The target is acyl carrier protein from Actinomycetes.

Target sequence: MTTQPTDLDTLEKLVIQQIEEETGHQNVTLAGKLNELDMDSLTFSEVLMNLERQLGVGLDLVETFEINRDTSVADLLRAISAEL

Starting nanobody, numbered sequentially along the chain: QVQLQESGGGLVQPGGSLRLSCAASGDTSNILTMGWYRQAPGHQRELVAVKSVASPPLYTESVKGRFTISRDNARKMVYLQMNSLKPEDTAVYYCNALVGNRYGDSITFRNYWGQGTQVTVSS

Predicted structure:
Amino acid sequence: MTTQPTDLDTLEKLVIQQIEEETGHQNVTLAGKLNELDMDSLTFSEVLMNLERQLGVGLDLVETFEINRDTSVADLLRAISAEL
Amino acid sequence: QVQLQESGGGLVQPGGSLRLSCAASGDTSNILTMGWYRQAPGHQRELVAVKSVASPPLYTESVKGRFTISRDNARKMVYLQMNSLKPEDTAVYYCNALVGNRYGDSITFRNYWGQGTQVTVSS
């Protein structure tokens, strides 16, 4: 059955789960900084693809998305949420 | 900047095959994923297939076993082989590329889209 998340809590859990799986980090939180989680370009693209599979929709993240030293898991969640 | 050009669309009977091609040009060094989306009249655009450099491709459920995505990284091409076509596959097919560019300590991600190519499956 295809998952159709309609609330933020479910999406948050999916995003955190995919980050932990792809990076190997544990106990990731919304405040976590993506650059401290070893989120390079390739890892980010894999997280995005896996979320697309689970959500059953494409994620084209508005227009752009930036990962700098201040970019958090919450920032990614907000960007993904805006696409849904 | 990345420009994407689709080709290979057309009219085909049910059960037929088509091969779509998409060429990327411009600043293509940092293309992370390439893929295909489609949009039928009155419907939202939906993912069809996407391929990263290393991982197995991702397909939407309705095309698994019938469609195959492949990439030629040297030529900056992505292809979609569409077999056993059905009327519900009728749509405009759009090429997509996700690009990640590093700038200092930052990485900026951007999606690029082609103009689309029409695929029509009807008798």

All structures and effects here come from a model that predicts and rates the interface; none is measured.

## D105Q

What happens when D105Q removes a negative charge from the nanobody's CDR3? Predicted binding is greatly reduced, and the starting design remains the reference for comparison. D105 forms a salt bridge with target R69, which neutral glutamine cannot reproduce. That loss is a plausible cause, though the variant cannot be placed reliably on the target.

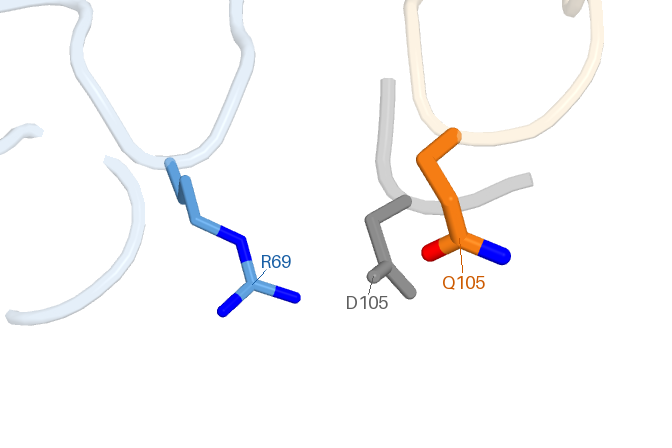
D105Q is overlaid on the reference pose near target R69, with the old side chain gray, the new one orange and target residues blue. Throughout, dashed lines are the polar contacts of just the one model drawn; the text follows the consensus of the predictions, so the two can differ.

## T33S

Does the methyl group that T33S removes from CDR1 matter? The substitution is predicted to impair binding and is discarded. T33 rests against target M49, whereas serine makes no consistent contact. New CDR3 contacts with target E63 and T64 apparently fail to offset the lost nonpolar packing.

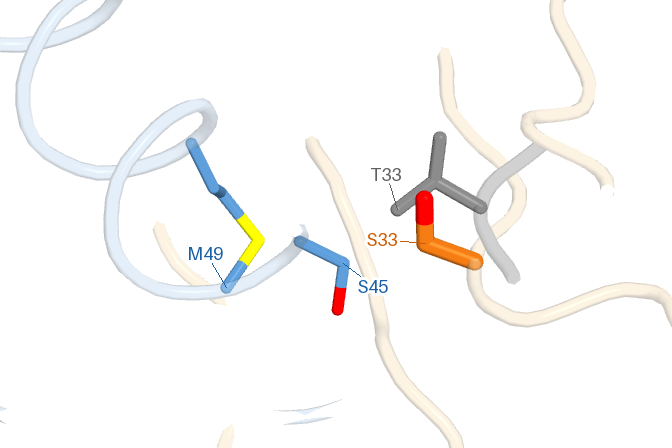
T33S is shown with target S45 and M49.

## S52G

How does CDR2 fare when S52G deletes a side chain? Predicted binding is improved, and this variant becomes the reference. Serine's hydrogen bond to target E46 gives way to a glancing contact with target M49. Binder L47 gains contact with target G58, but binder Y37 loses its hydrogen bond to target E52, and binder L58 leaves target M49. These changes do not readily explain the gain.

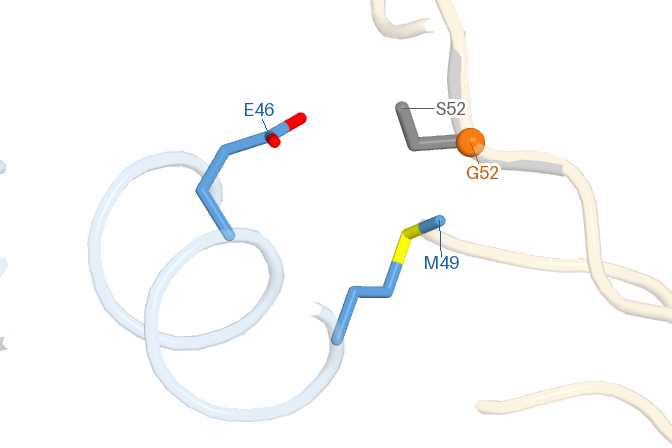
S52G is shown with target E46 and M49.

## G52V/S55Y

What does G52V/S55Y do by adding bulk to CDR2? The pair is predicted to be very harmful and is dropped. In the reference, binder G52 grazes target M49 and binder S55 hydrogen-bonds to target E46. Branched valine or large tyrosine may crowd this surface, but the modelled complex is too uncertain to tell, and neither substitution is tested alone.

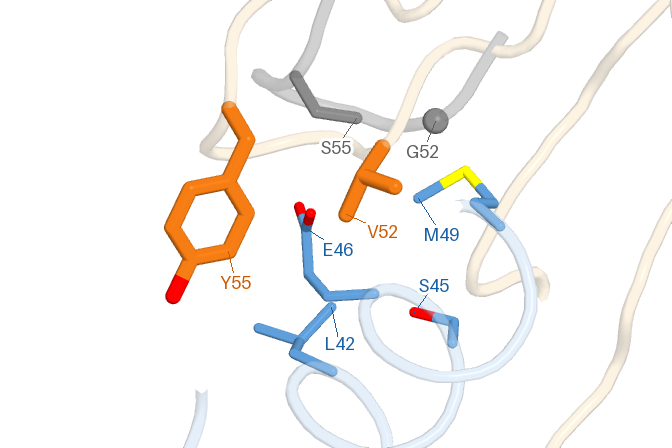
G52V/S55Y is shown with target L42, S45, E46 and M49.

## G52H/S106A

What follows from G52H/S106A, which adds a ring to CDR2 and removes a hydroxyl from CDR3? Predicted binding is reduced, so the reference stands. H52 lies against target L42, S45, E46 and M49 and hydrogen-bonds to S45, while binder T33 loses contact with M49. A106 still touches target E66 and N68 but lacks serine's hydrogen bond to E66. The losses may outweigh the gains, though either substitution could be responsible.

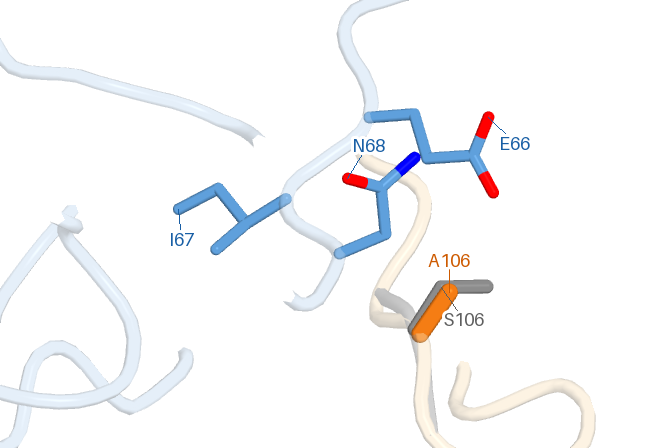
S106A is shown with target E66, I67 and N68.

## N111K

How does a positive charge from N111K affect CDR3? It is predicted to improve binding, and joins S52G in the reference. N111 touches target D60 and shares a backbone hydrogen bond with target E63. Lysine retains the D60 contact, hydrogen-bonds to the backbone of target L59 and forms a salt bridge with target E52. Binder Y37 also regains its hydrogen bond to E52. A long, positive side chain appears well suited to this acidic patch.

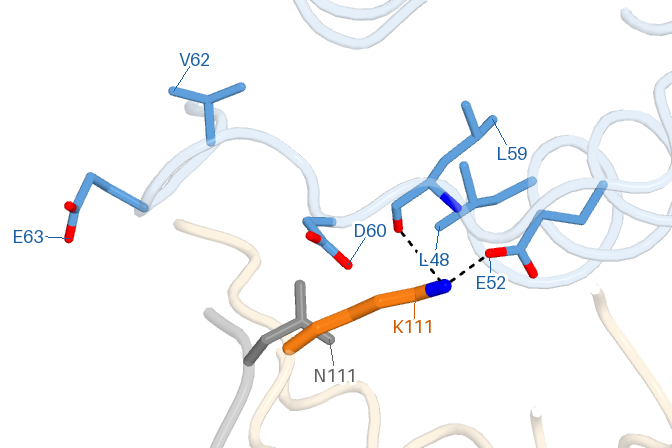
N111K is shown with target residues including E52, L59, D60 and E63.

## K111V

What if K111V makes that side chain short and nonpolar? Predicted binding is reduced, and lysine stays. Valine touches target D60 and L61 but gives up the salt bridge to target E52 and the hydrogen bond to target L59. Binder R45 also loses its backbone bond to target G58. This supports the inference that reach and charge matter here.

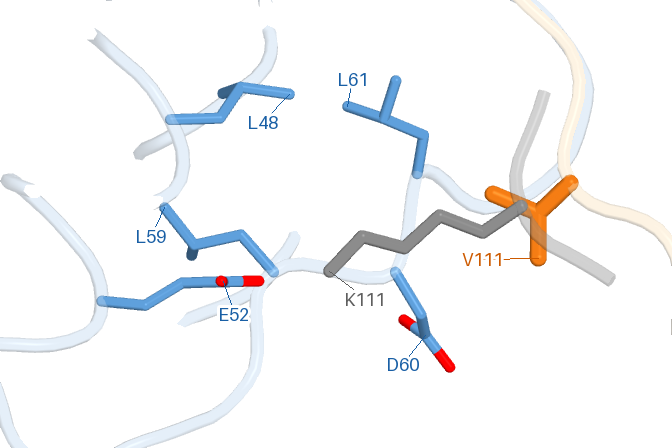
K111V is shown with target L48, E52, L59, D60 and L61.

## F109I

Can a branched side chain replace a CDR3 ring in F109I? The change is predicted to be harmful and is not kept. F109 nestles among target S41, F44, F65 and I67. Isoleucine preserves the backbone hydrogen bond to F65 but loses packing against F65 and I67, suggesting that it covers this largely hydrophobic patch less fully.

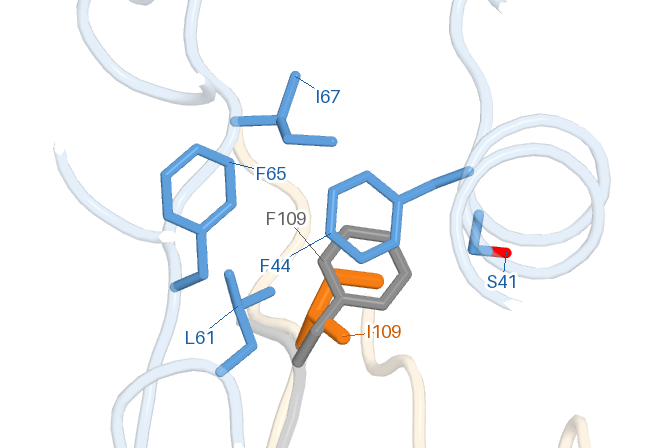
F109I is shown with target S41, F44, L61, F65 and I67.

## S55G/L98Y

What results when S55G/L98Y trims CDR2 and enlarges a CDR3 residue? Predicted binding is sharply reduced, and both substitutions are dropped. Binder S55 only brushes target E46 and M49 in the reference, while binder L98 sits against target S45 and L48. Tyrosine may be too large beside that helix, or glycine may loosen CDR2. With no dependable placement for the variant, the cause stays open.

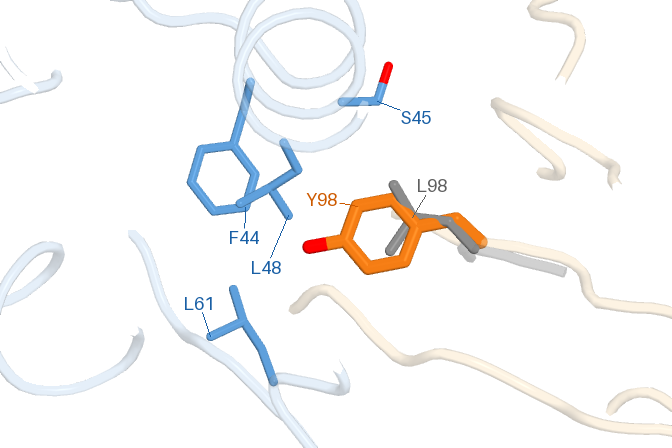
L98Y is shown with target F44, S45, L48 and L61.

## F109L

Can leucine stand in for the CDR3 phenylalanine? F109L is predicted to impair binding, so F109 remains. Leucine keeps the backbone bond and the packing against target F44, F65 and I67, but loses target S41. Each aliphatic replacement covers only part of the patch, which suggests that the broad ring is needed to span it.

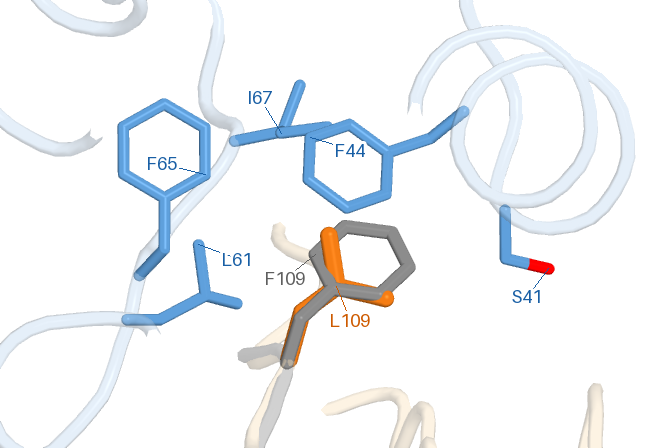
F109L is shown with target S41, F44, L61, F65 and I67.

## L58W

How does CDR2 respond to the larger hydrophobic group of L58W? Predicted binding is reduced, and leucine is retained. Binder L58 contacts target M49, N50 and R53, of which tryptophan keeps only R53. Framework contacts with target E52, V57 and G58 are also lost, so the bulky ring may shift how the nanobody sits.

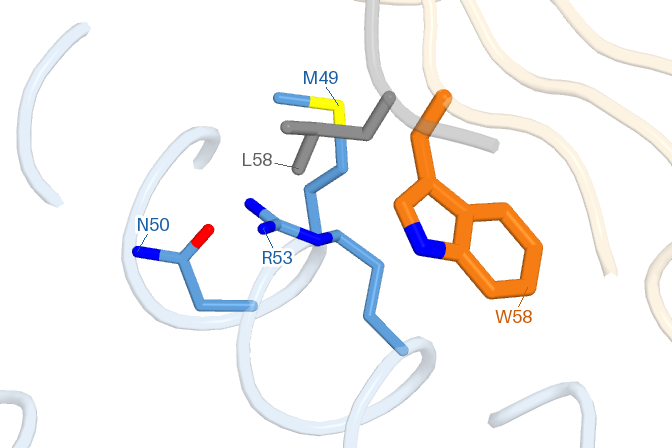
L58W is shown with target M49, N50 and R53.

## S55R/S106Y

What does S55R/S106Y achieve with a charge in CDR2 and a ring in CDR3? It is predicted to impair binding and is set aside. R55 forms salt bridges with target E22 and E46. Y106 stays against target E66 and N68 but loses the hydrogen bond to E66, and binder R110 parts from target T64. Both variants that replace S106 lose this bond, hinting that it matters, although neither isolates it.

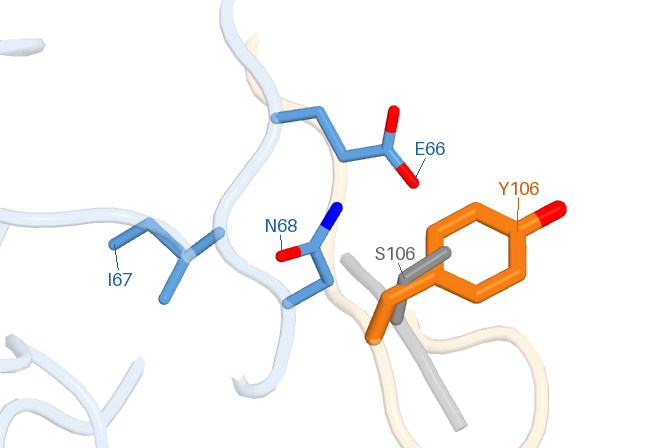
S106Y is shown with target E66, I67 and N68.

## R110L

What is the effect of trading a CDR3 charge for a nonpolar group in R110L? The substitution is predicted to be harmful, so arginine stays. R110 lies against target T64, which leucine scarcely reaches. The cost may reflect the shorter side chain, or the loss of positive charge near an acidic target.

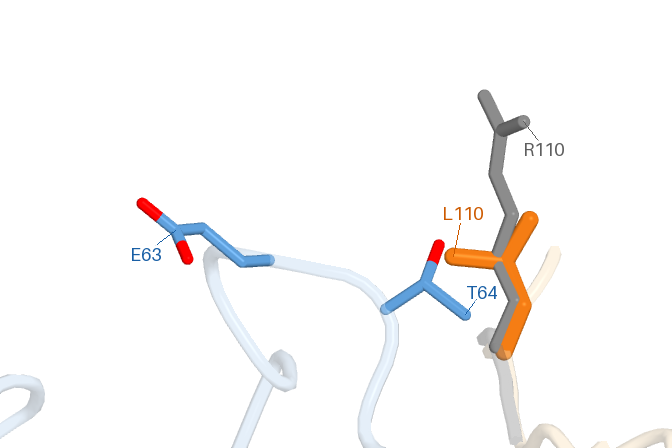
R110L is shown with target E63 and T64.

## G52R/I107K

What happens when G52R/I107K adds positive charges to CDR2 and CDR3? Predicted binding is greatly improved, making this variant the reference. Where glycine only skims target M49, R52 presses against it and forms a salt bridge with target E46. K107 keeps isoleucine's backbone bond to target I67, adds packing there, and hydrogen-bonds to target N35 and the backbone of target M39. Both long side chains seem to find useful polar partners, but their separate contributions are unknown.

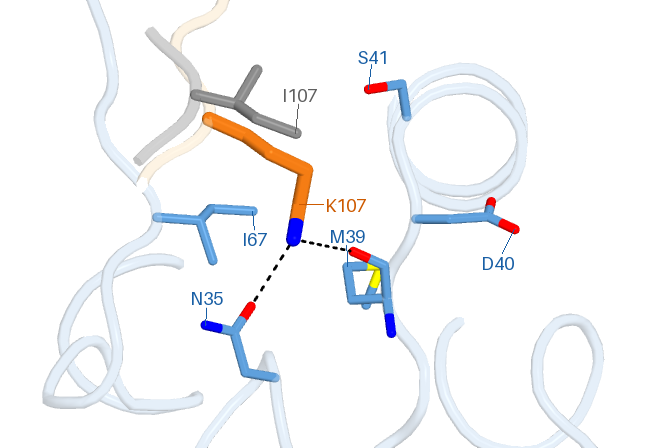
I107K is shown with target N35, M39, D40, S41 and I67.

## R52L/T108P

How does R52L/T108P fare, with leucine in CDR2 and proline in CDR3? The pair is predicted to impair binding severely and is discarded. Leucine cannot keep the salt bridge from binder R52 to target E46. T108 touches target T64 and E66, and proline there could distort the backbone pairing that its neighbours make with the target strand. Either explanation is tentative because the variant's position on the target is uncertain.

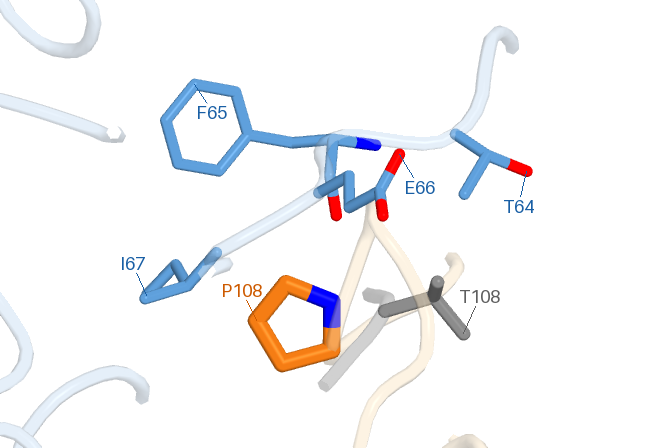
T108P is overlaid on the reference pose near target T64, F65, E66 and I67.

## Y59F

Does the hydroxyl that Y59F removes from CDR2 contribute? Predicted binding is essentially unchanged, and the reference keeps tyrosine. Both rings make only marginal contact with target R53, so the hydroxyl probably does little at the interface.

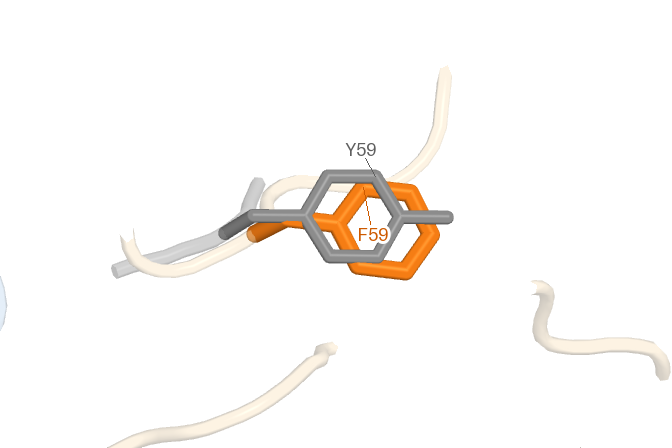
Y59F is shown with no target residue close enough to draw.

## T108D/F109I

What comes of changing adjacent CDR3 residues with T108D/F109I? The combination is predicted to be very harmful and is not kept. In the reference, T108 touches target T64 and E66, while F109 covers target S41, F44 and I67. F109I alone is unfavorable in an earlier reference, and aspartate may add repulsion from E66. No reliable model of this complex is available to check that idea.

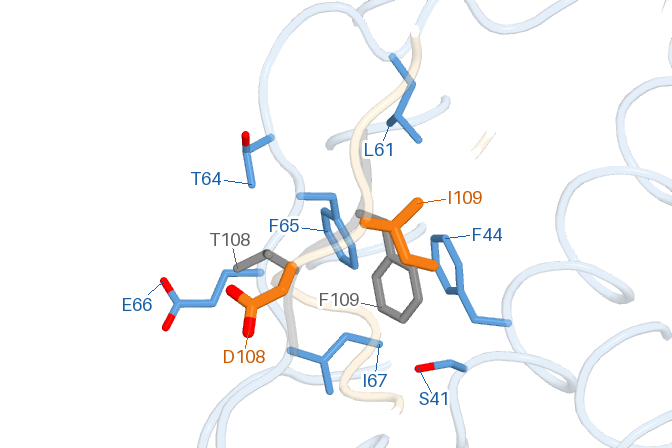
T108D/F109I is overlaid on the reference pose near target residues including F44, T64, E66 and I67.

## V50L

What does an extra carbon in CDR2 do in V50L? Predicted binding is reduced, and valine stays. Both side chains contact target M49, but with leucine present, binder L47 loses its contacts with target M49 and E52. The larger residue may displace its framework neighbour.

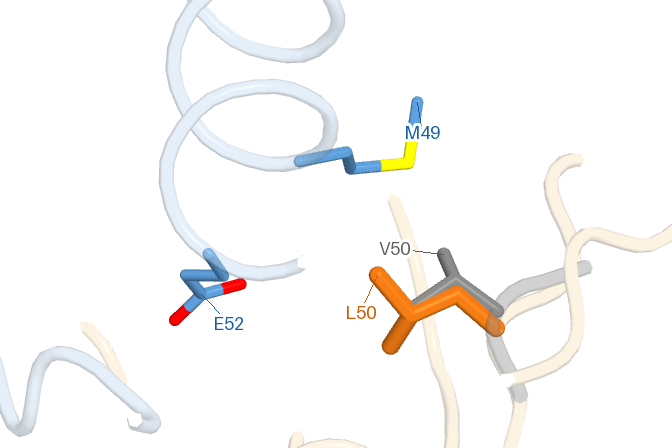
V50L is shown with target M49 and E52.

## What the predictions favor

The best design carries S52R/I107K/N111K relative to the start, with greatly improved predicted binding and a confidently modelled interface.

Final sequence: QVQLQESGGGLVQPGGSLRLSCAASGDTSNILTMGWYRQAPGHQRELVAVKRVASPPLYTESVKGRFTISRDNARKMVYLQMNSLKPEDTAVYYCNALVGNRYGDSKTFRKYWGQGTQVTVSS

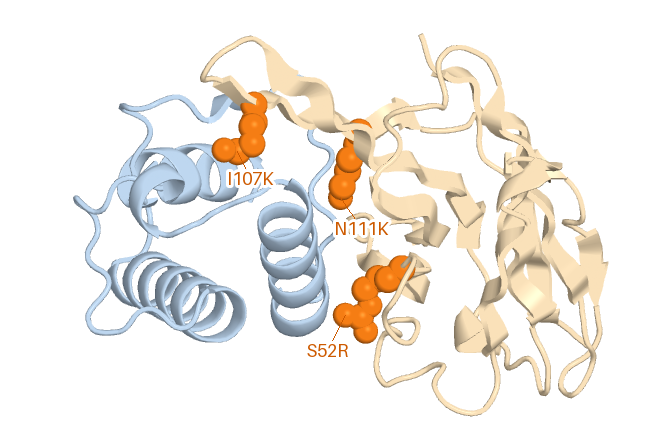
The final complex is shown with the target pale blue, the binder pale orange and side chains that differ from the start as orange spheres.

The predictions favor long, positive side chains where they reach specific partners: binder K111 at target E52, binder R52 at target E46, and binder K107 at target N35 and the M39 backbone. Only K111 is supported by single substitutions. Added charge is no guarantee, as S55R/S106Y shows.

They also favor a CDR3 that pairs with the target strand through the backbones of binder positions 107 and 109, with phenylalanine at 109 covering the hydrophobic patch. Around these, binder D105 and R110 are worth keeping, as are S106, T108 and L98 on the weaker evidence of paired substitutions. Along the target helix bearing M49, moderately sized binder residues T33, V50 and L58 are preferred, while framework Y37, R45 and W113 engage target E52, G58 and D60.

The changes to avoid, by these predictions, are extra bulk at binder positions 50 and 58, aliphatic replacements at 109, neutralizing 105, and shorter nonpolar residues at 110 and 111.